Biochemist: The target is the co-chaperonin GroES from Wolbachia sp. subsp. Brugia malayi.

Its sequence: MSSISLSVLDDSVLIKPINEEKQGGIVLPSSAEKKPTKGEVIAIGEGSRNSSGERIALTVKAGDKVFYRQWAGTEIEHGSEKLIVMKESDILAIIK

The starting minibinder: SGMPLRAFARDFMARQDPPLADRFADAMMDVHREVRRMLGDSRDVYRLHQLYMRGAYRILKRYIPDQRRIDRIMDAMEPAMMDFLRRMLAQ

Computed backbone of the complex, before any changes:
């Protein structure tokens, strides 16, 4: 067994999808028309470098709730969790 | 096998962006292998649809710079991919 510590690079963001099926205790039907686009930011990259080599910090922070572009990112399994790595540019909004 | 998927992907993309059709179809075969590794012989059409659509988005992002064009293609692909998967699983 290996324990994998996940770091995300540059302007990437690690997202845990929020299953709206369980939101507020209401069970919604599972279908292609009801896809999760809401998630929690678990980790963020250090930011991409500009032409001077300086890191450009991300706008999102760990713990933020976000809306993201429907098909963005790559799924990763870590333990029993299904997570998504995506670029910050695919995050559409931070939920306050 | 993944040959029906390749044919679907090529034919679909030929209607959207003809020059990209063969490259998209070939790249979708990589997505198919990933889906098979993750889910084996799963018949969960909604999970399969999600994974294939996510893979397709990644491919389009590599080759199409205009996000609005990608979004339009993905909107058209969503129902077409679902219909394809349902037909494939009905066999």
């Amino acid at each position: 067994m290996s324990s994998i510590s996940l770091s995300v690079l540059d302007d990437s963001v690690l997202i845990k999808p929020i299953n709206e099926e369980k939101q507020g205790g209401i069970v919604l039907p599972s279908s292609a028309e009801k896809k999760p686009t809401k998630g929690e930011v678990i980790a963020i990259g250090e930011g991409s470098r500009n032409s001077s080599g300086e890191r450009i910090a991300l706008t999102v922070k760990a713990g933020d709730k976000v809306f993201y572009r429907q098909w963005a990112g790559t799924e990763i399994e870590h333990g029993s969790e299904k997570l998504i790595v995506m670029k910050e540019s695919d995050i559409l909004a931070i939920i306050k | 096998s993944g040959m029906p998927l390749r044919a679907f992907a090529r034919d679909f993309m030929a209607r959207q962006d003809p020059p990209l059709a063969d490259r998209f179809a070939d790249a979708m075969m990589d997505v198919h292998r990933e889906v098979r590794r993750m889910l084996g012989d799963s018949r969960d059409v909604y999970r399969l649809h999600q994974l294939y659509m996510r893979g397709a988005y990644r491919i389009l992002k590599r080759y199409i710079p205009d996000q609005r064009r990608i979004d339009r293609i993905m909107d058209a692909m969503e129902p077409a991919m679902m219909d394809f998967l349902r037909r494939m699983l009905a066999q």

Structural biologist: All structures and effects on binding here are computed rather than measured, reflecting how a structure prediction model judges the interface.

Biochemist: What does the first step, M38R/E78S in the binder, do?

Structural biologist: Predicted binding is about the same, so the starting design remains the baseline. On helix 2, M38 only grazes the target's E75, while arginine hydrogen-bonds to its backbone. On helix 4, shortening E78 to serine gives up most of its contact with target W71. The gain and loss may cancel.

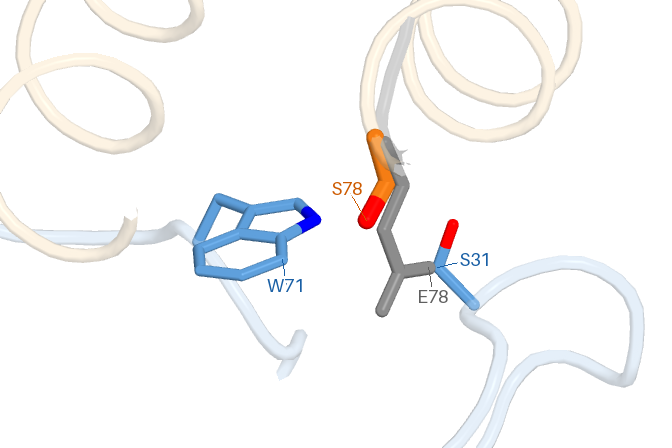
E78S near target S31 and W71, with the old binder laid onto the new pose, the old side chain gray, the new one orange and target residues blue. These views use one predicted model apiece and draw its polar contacts as dashes; only those that persist from model to model count as bonds in the text.

Biochemist: And M38Y/R54Q?

Structural biologist: Computed binding goes up, making this the baseline. The tyrosine lies against target E75 and E77 and hydrogen-bonds to E75. On helix 3, Q54 still touches target W71, but lacks the arginine's salt bridge to E75 and its bond to the A72 backbone. A ring with a polar tip plausibly suits this acidic strand, though either substitution could be responsible.

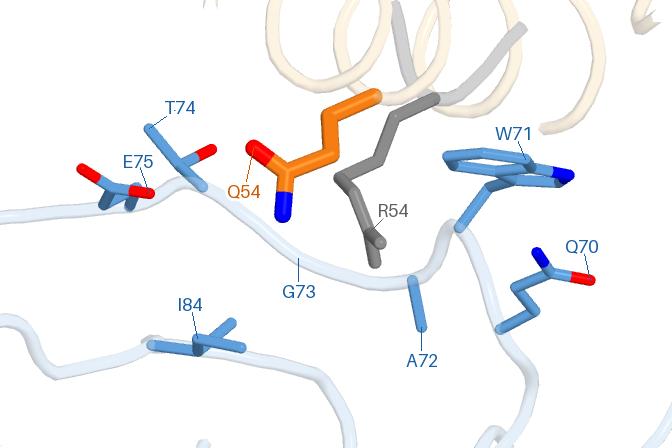
R54Q beside target W71, A72, T74 and E75.

Biochemist: What about Q67F/D71E on helix 4?

Structural biologist: The modelled interaction hardly changes, and neither is kept. Phenylalanine rests against target R69 as glutamine does. E71 has the same charge as aspartate but is longer, and the salt bridge to R69 disappears. Either that bridge contributes little or the phenylalanine compensates.

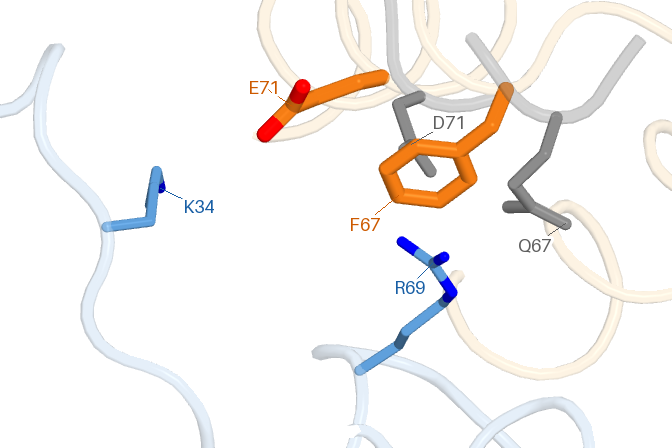
Q67F/D71E with target K34 and R69.

Biochemist: How does Y46F/M53L fare?

Structural biologist: Computed binding holds level, so the baseline stays. Neither ring at binder position 46 has a lasting target contact, and leucine takes over methionine's contact with target W71, suggesting that either hydrophobic side chain serves. Binder Q50 also gains a hydrogen bond to target E75, without net benefit.

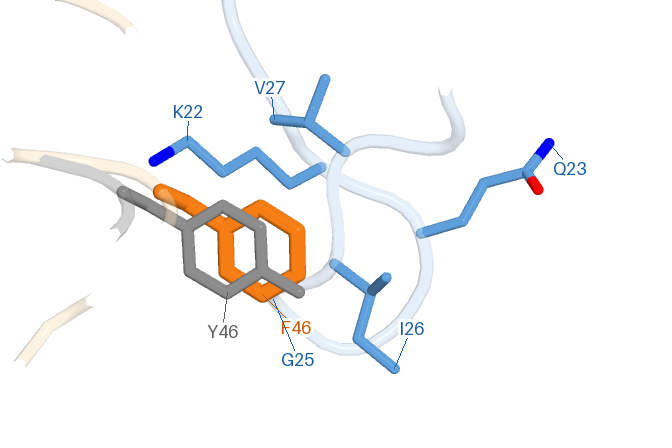
Y46F with target K22, Q23, I26 and V27.

Biochemist: What happens with Y57R/M74A?

Structural biologist: Predicted binding is much weaker, and the pair is dropped. In the baseline, binder Y57 lies against target W71, A72 and D90 and hydrogen-bonds to D90, while binder M74 also touches W71. The variant cannot be placed reliably, so lost packing around the tryptophan is only an inference.

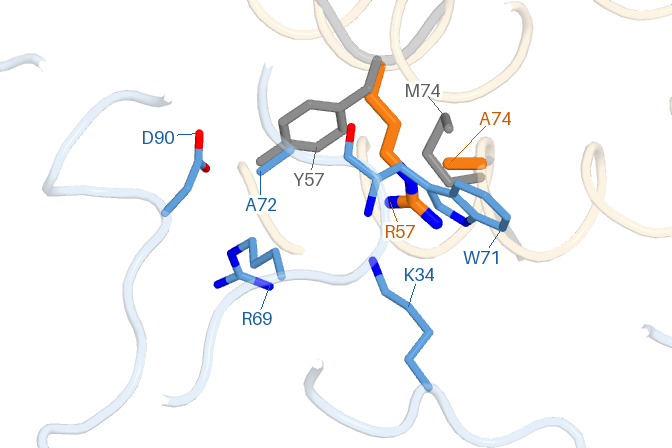
Y57R/M74A laid onto the earlier design's pose, near target W71, A72 and D90.

Biochemist: And R47Y/D71Q?

Structural biologist: That is expected to reduce affinity and is set aside. On helix 3, tyrosine replaces R47's salt bridge to target E75 with a hydrogen bond and packing, while binder Y38 loses its hold on the same glutamate. The two tyrosines may compete for it. Q71 also gives up the salt bridge to target R69, so the cause could be shared.

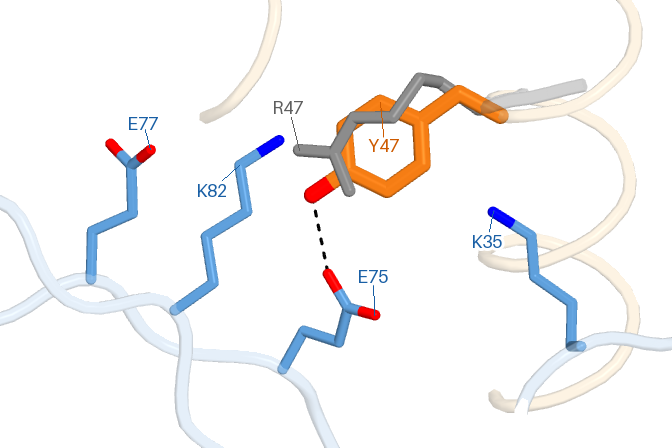
R47Y among target E75, E77 and K82.

Biochemist: Where does Y38L/R86M lead?

Structural biologist: Computed binding goes down, so the baseline stands. Leucine, shorter and lacking a hydroxyl, keeps none of the tyrosine's contacts with target E75 and E77. Binder R58 picks up contact with target T74, evidently too little to compensate. Position 86 has no stable contact either way, making the lost tyrosine the likelier cause.

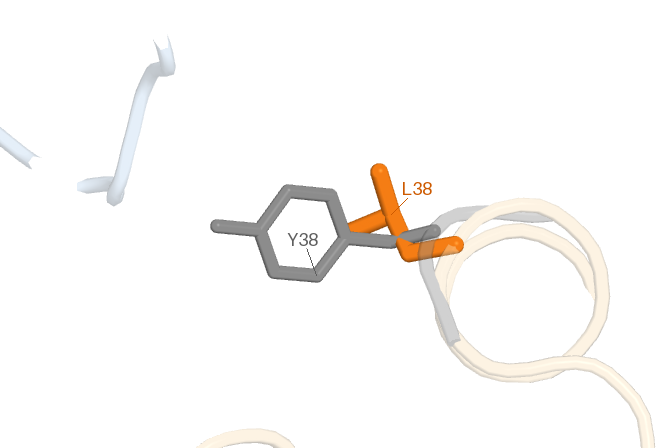
Y38L with the old binder laid onto the new pose and no target residue close enough to draw.

Biochemist: What of Y57R/D75G?

Structural biologist: It is computed to be strongly unfavorable and is discarded, with no dependable pose to inspect. Binder D75 has no lasting target contact to lose, although glycine could loosen helix 4. Both variants carrying Y57R fall sharply, which suggests that a positive charge near target D90 cannot replace the tyrosine's ring and hydroxyl. Neither step isolates that substitution, however.

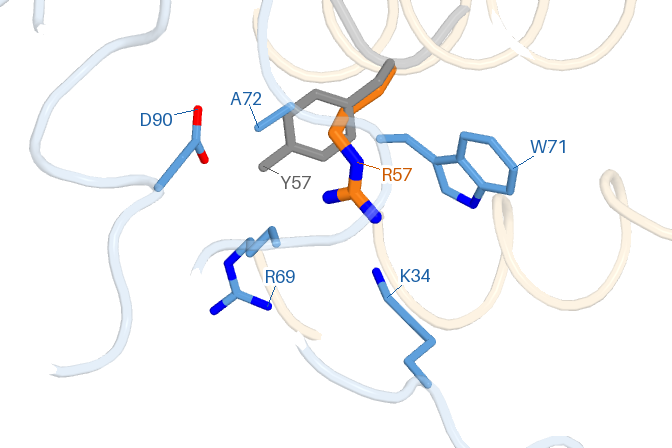
Y57R laid onto the earlier design's pose, with target R69, W71, A72 and D90.

Biochemist: How about Q50Y/R86E?

Structural biologist: The modelled interaction gets stronger, and both substitutions enter the baseline. On helix 3, Q50 merely brushes target W71 and E75, whereas tyrosine settles against the tryptophan. Binder Q54 now touches target T74 and hydrogen-bonds to the backbone of A72 and E75. Position 86 still has no regular partner, so my inference is that the added ring seats the helix better.

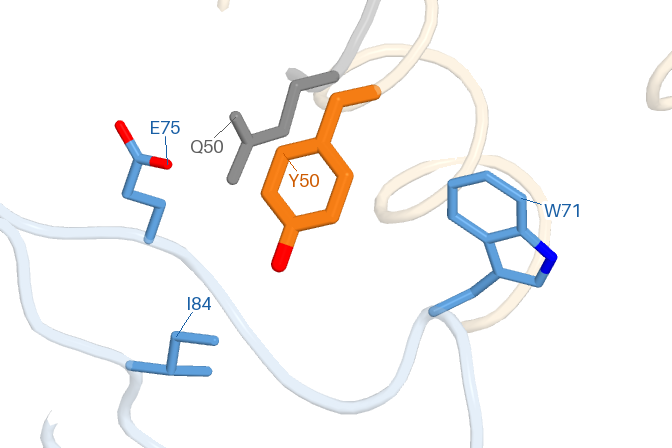
Q50Y beside target W71, E75 and I84.

Biochemist: What does Y38H/Y46W do?

Structural biologist: Predicted binding is weaker, and neither carries forward. Binder Y38 spans target E75, I76 and E77 and hydrogen-bonds to E75, but the smaller histidine retains only E77. Tryptophan at 46 finds no lasting contact. As with leucine, position 38 seems to miss tyrosine's reach.

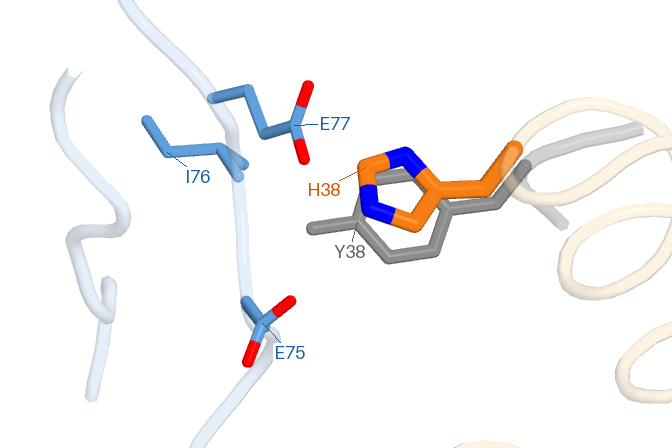
Y38H along target E75, I76 and E77.

Biochemist: And Y46D/M88Q?

Structural biologist: Expected affinity is essentially unchanged, as is the baseline. Aspartate at 46 just skims target S31, and neither side chain at binder position 88 engages the target. Both positions appear peripheral, which would explain their tolerance of quite different chemistry.

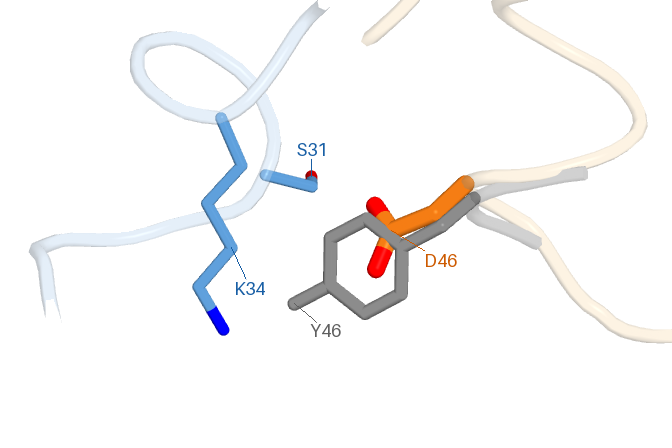
Y46D near target S31 and K34.

Biochemist: What follows from Y50E/Q54E?

Structural biologist: Computed binding goes down sharply, and the pair is rejected. Both glutamates still touch target W71, but position 54 loses its contact with target T74 and its backbone bonds to A72 and E75. Glutamine's amide can donate hydrogen bonds, which a carboxylate cannot. The new negative charges may also repel E75.

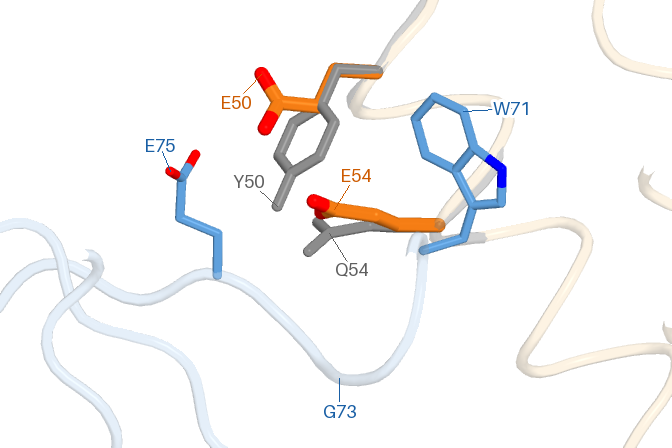
Y50E/Q54E with target W71, G73 and E75, the old binder laid onto the new pose.

Biochemist: How does R47V/Y50W compare with the baseline?

Structural biologist: It is expected to reduce affinity greatly, so it is not adopted. The binder's placement is too uncertain to read new contacts. Valine cannot reproduce R47's salt bridge to target E75, and tryptophan may be too bulky where Y50 meets target W71, but I cannot separate those possibilities.

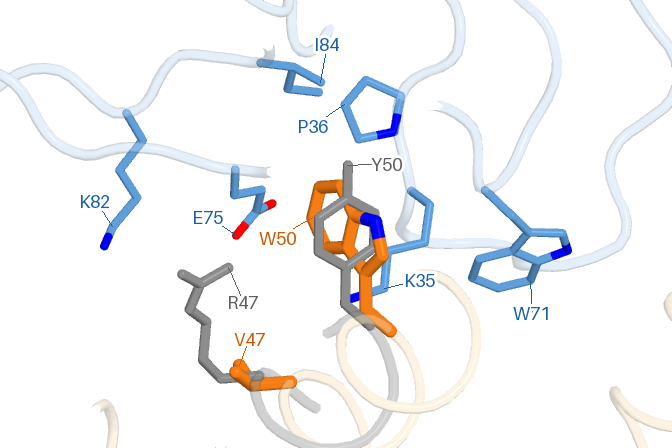
R47V/Y50W with target W71, E75, K82 and I84.

Biochemist: And Y50F/Q54Y?

Structural biologist: The modelled interaction gets far weaker, leaving the baseline in place. No trustworthy pose emerges. Phenylalanine keeps the ring at 50, while tyrosine at 54 puts a large aromatic group where an amide bonds to the target's backbone. That seems the more disruptive substitution, though the hydroxyl lost at 50 could matter too.

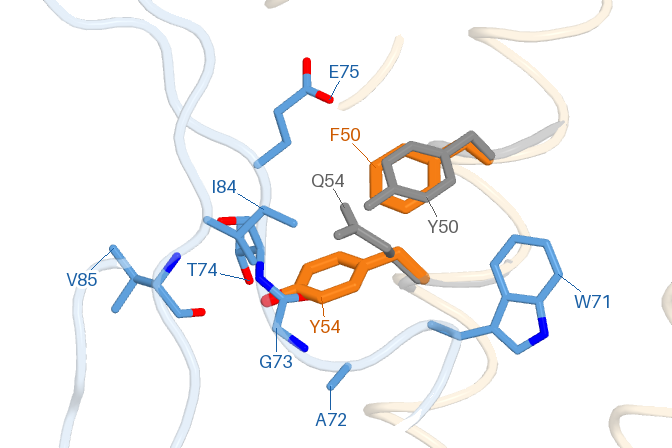
Y50F/Q54Y laid onto the earlier design's pose, near target W71, A72, T74 and E75.

Biochemist: What about P65R/Q67M?

Structural biologist: This is computed to be favorable and becomes the baseline. Binder position 65 sits in a loop, without a stable target contact before or after. Methionine at 67 leans on target R69, as glutamine does. The contacts do not explain the gain.

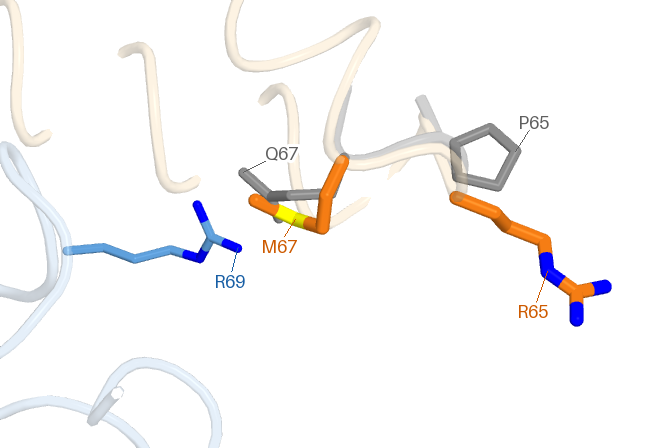
P65R/Q67M with target R69.

Biochemist: What happens with R58E/M74Y?

Structural biologist: Predicted binding is far weaker, and neither is retained. In the baseline, binder R58 hydrogen-bonds to target T74 and the G73 backbone, while binder M74 touches target W71. Glutamate cannot donate such bonds, and tyrosine might crowd the tryptophan. Without a reliable pose for the variant, both explanations are tentative.

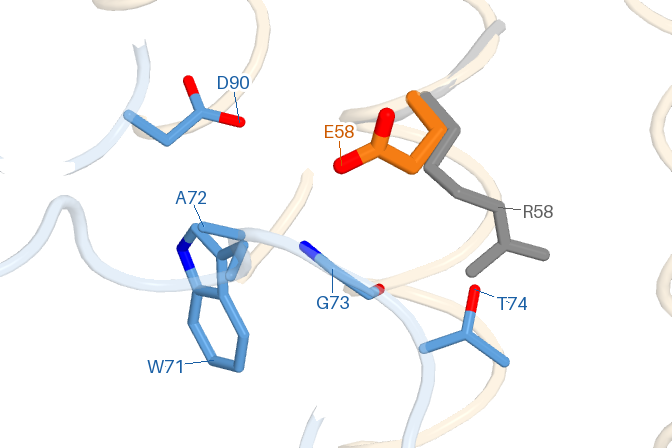
R58E laid onto the earlier design's pose, near target W71, G73 and T74.

Biochemist: Which design comes out best overall?

Structural biologist: The one carrying M38Y/Q50Y/R54Q/P65R/Q67M/R86E. Its predicted binding is much stronger than the starting design's, and its interface is modelled with confidence.

Its sequence: SGMPLRAFARDFMARQDPPLADRFADAMMDVHREVRRYLGDSRDVYRLHYLYMQGAYRILKRYIRDMRRIDRIMDAMEPAMMDFLERMLAQ

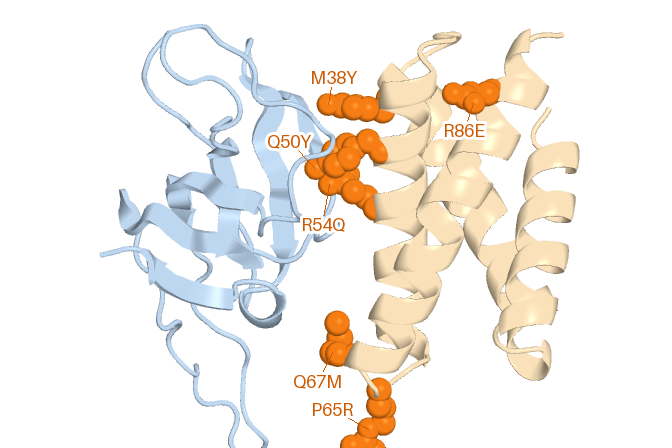
The whole final complex, with the target pale blue, the binder pale orange and side chains that differ from the start as orange spheres.

Biochemist: So what does this target want from a binder?

Structural biologist: The predictions favor surrounding target W71 with aromatic and hydrophobic side chains: tyrosines at binder positions 50 and 57, methionine or leucine at 53, and methionine at 74. Binder Y57 also hydrogen-bonds to target D90, which forms a salt bridge with binder K61.

Along the target's stretch from A72 to E77, they favor hydrogen-bond donors of suitable reach: the binder's Y38 and Q54, R58, and R47 for a salt bridge to target E75. Binder M67 and D71 meet target R69, though their individual value is unclear, and positions 46 and 88 look permissive.

They disfavor shorter replacements for the tyrosine at 38, acids at 50 and 54 together, and variants with a bulky ring at 54, arginine at 57, or the loss of R47, R58 or M74. Because the substitutions come in pairs, each single-position preference remains an inference.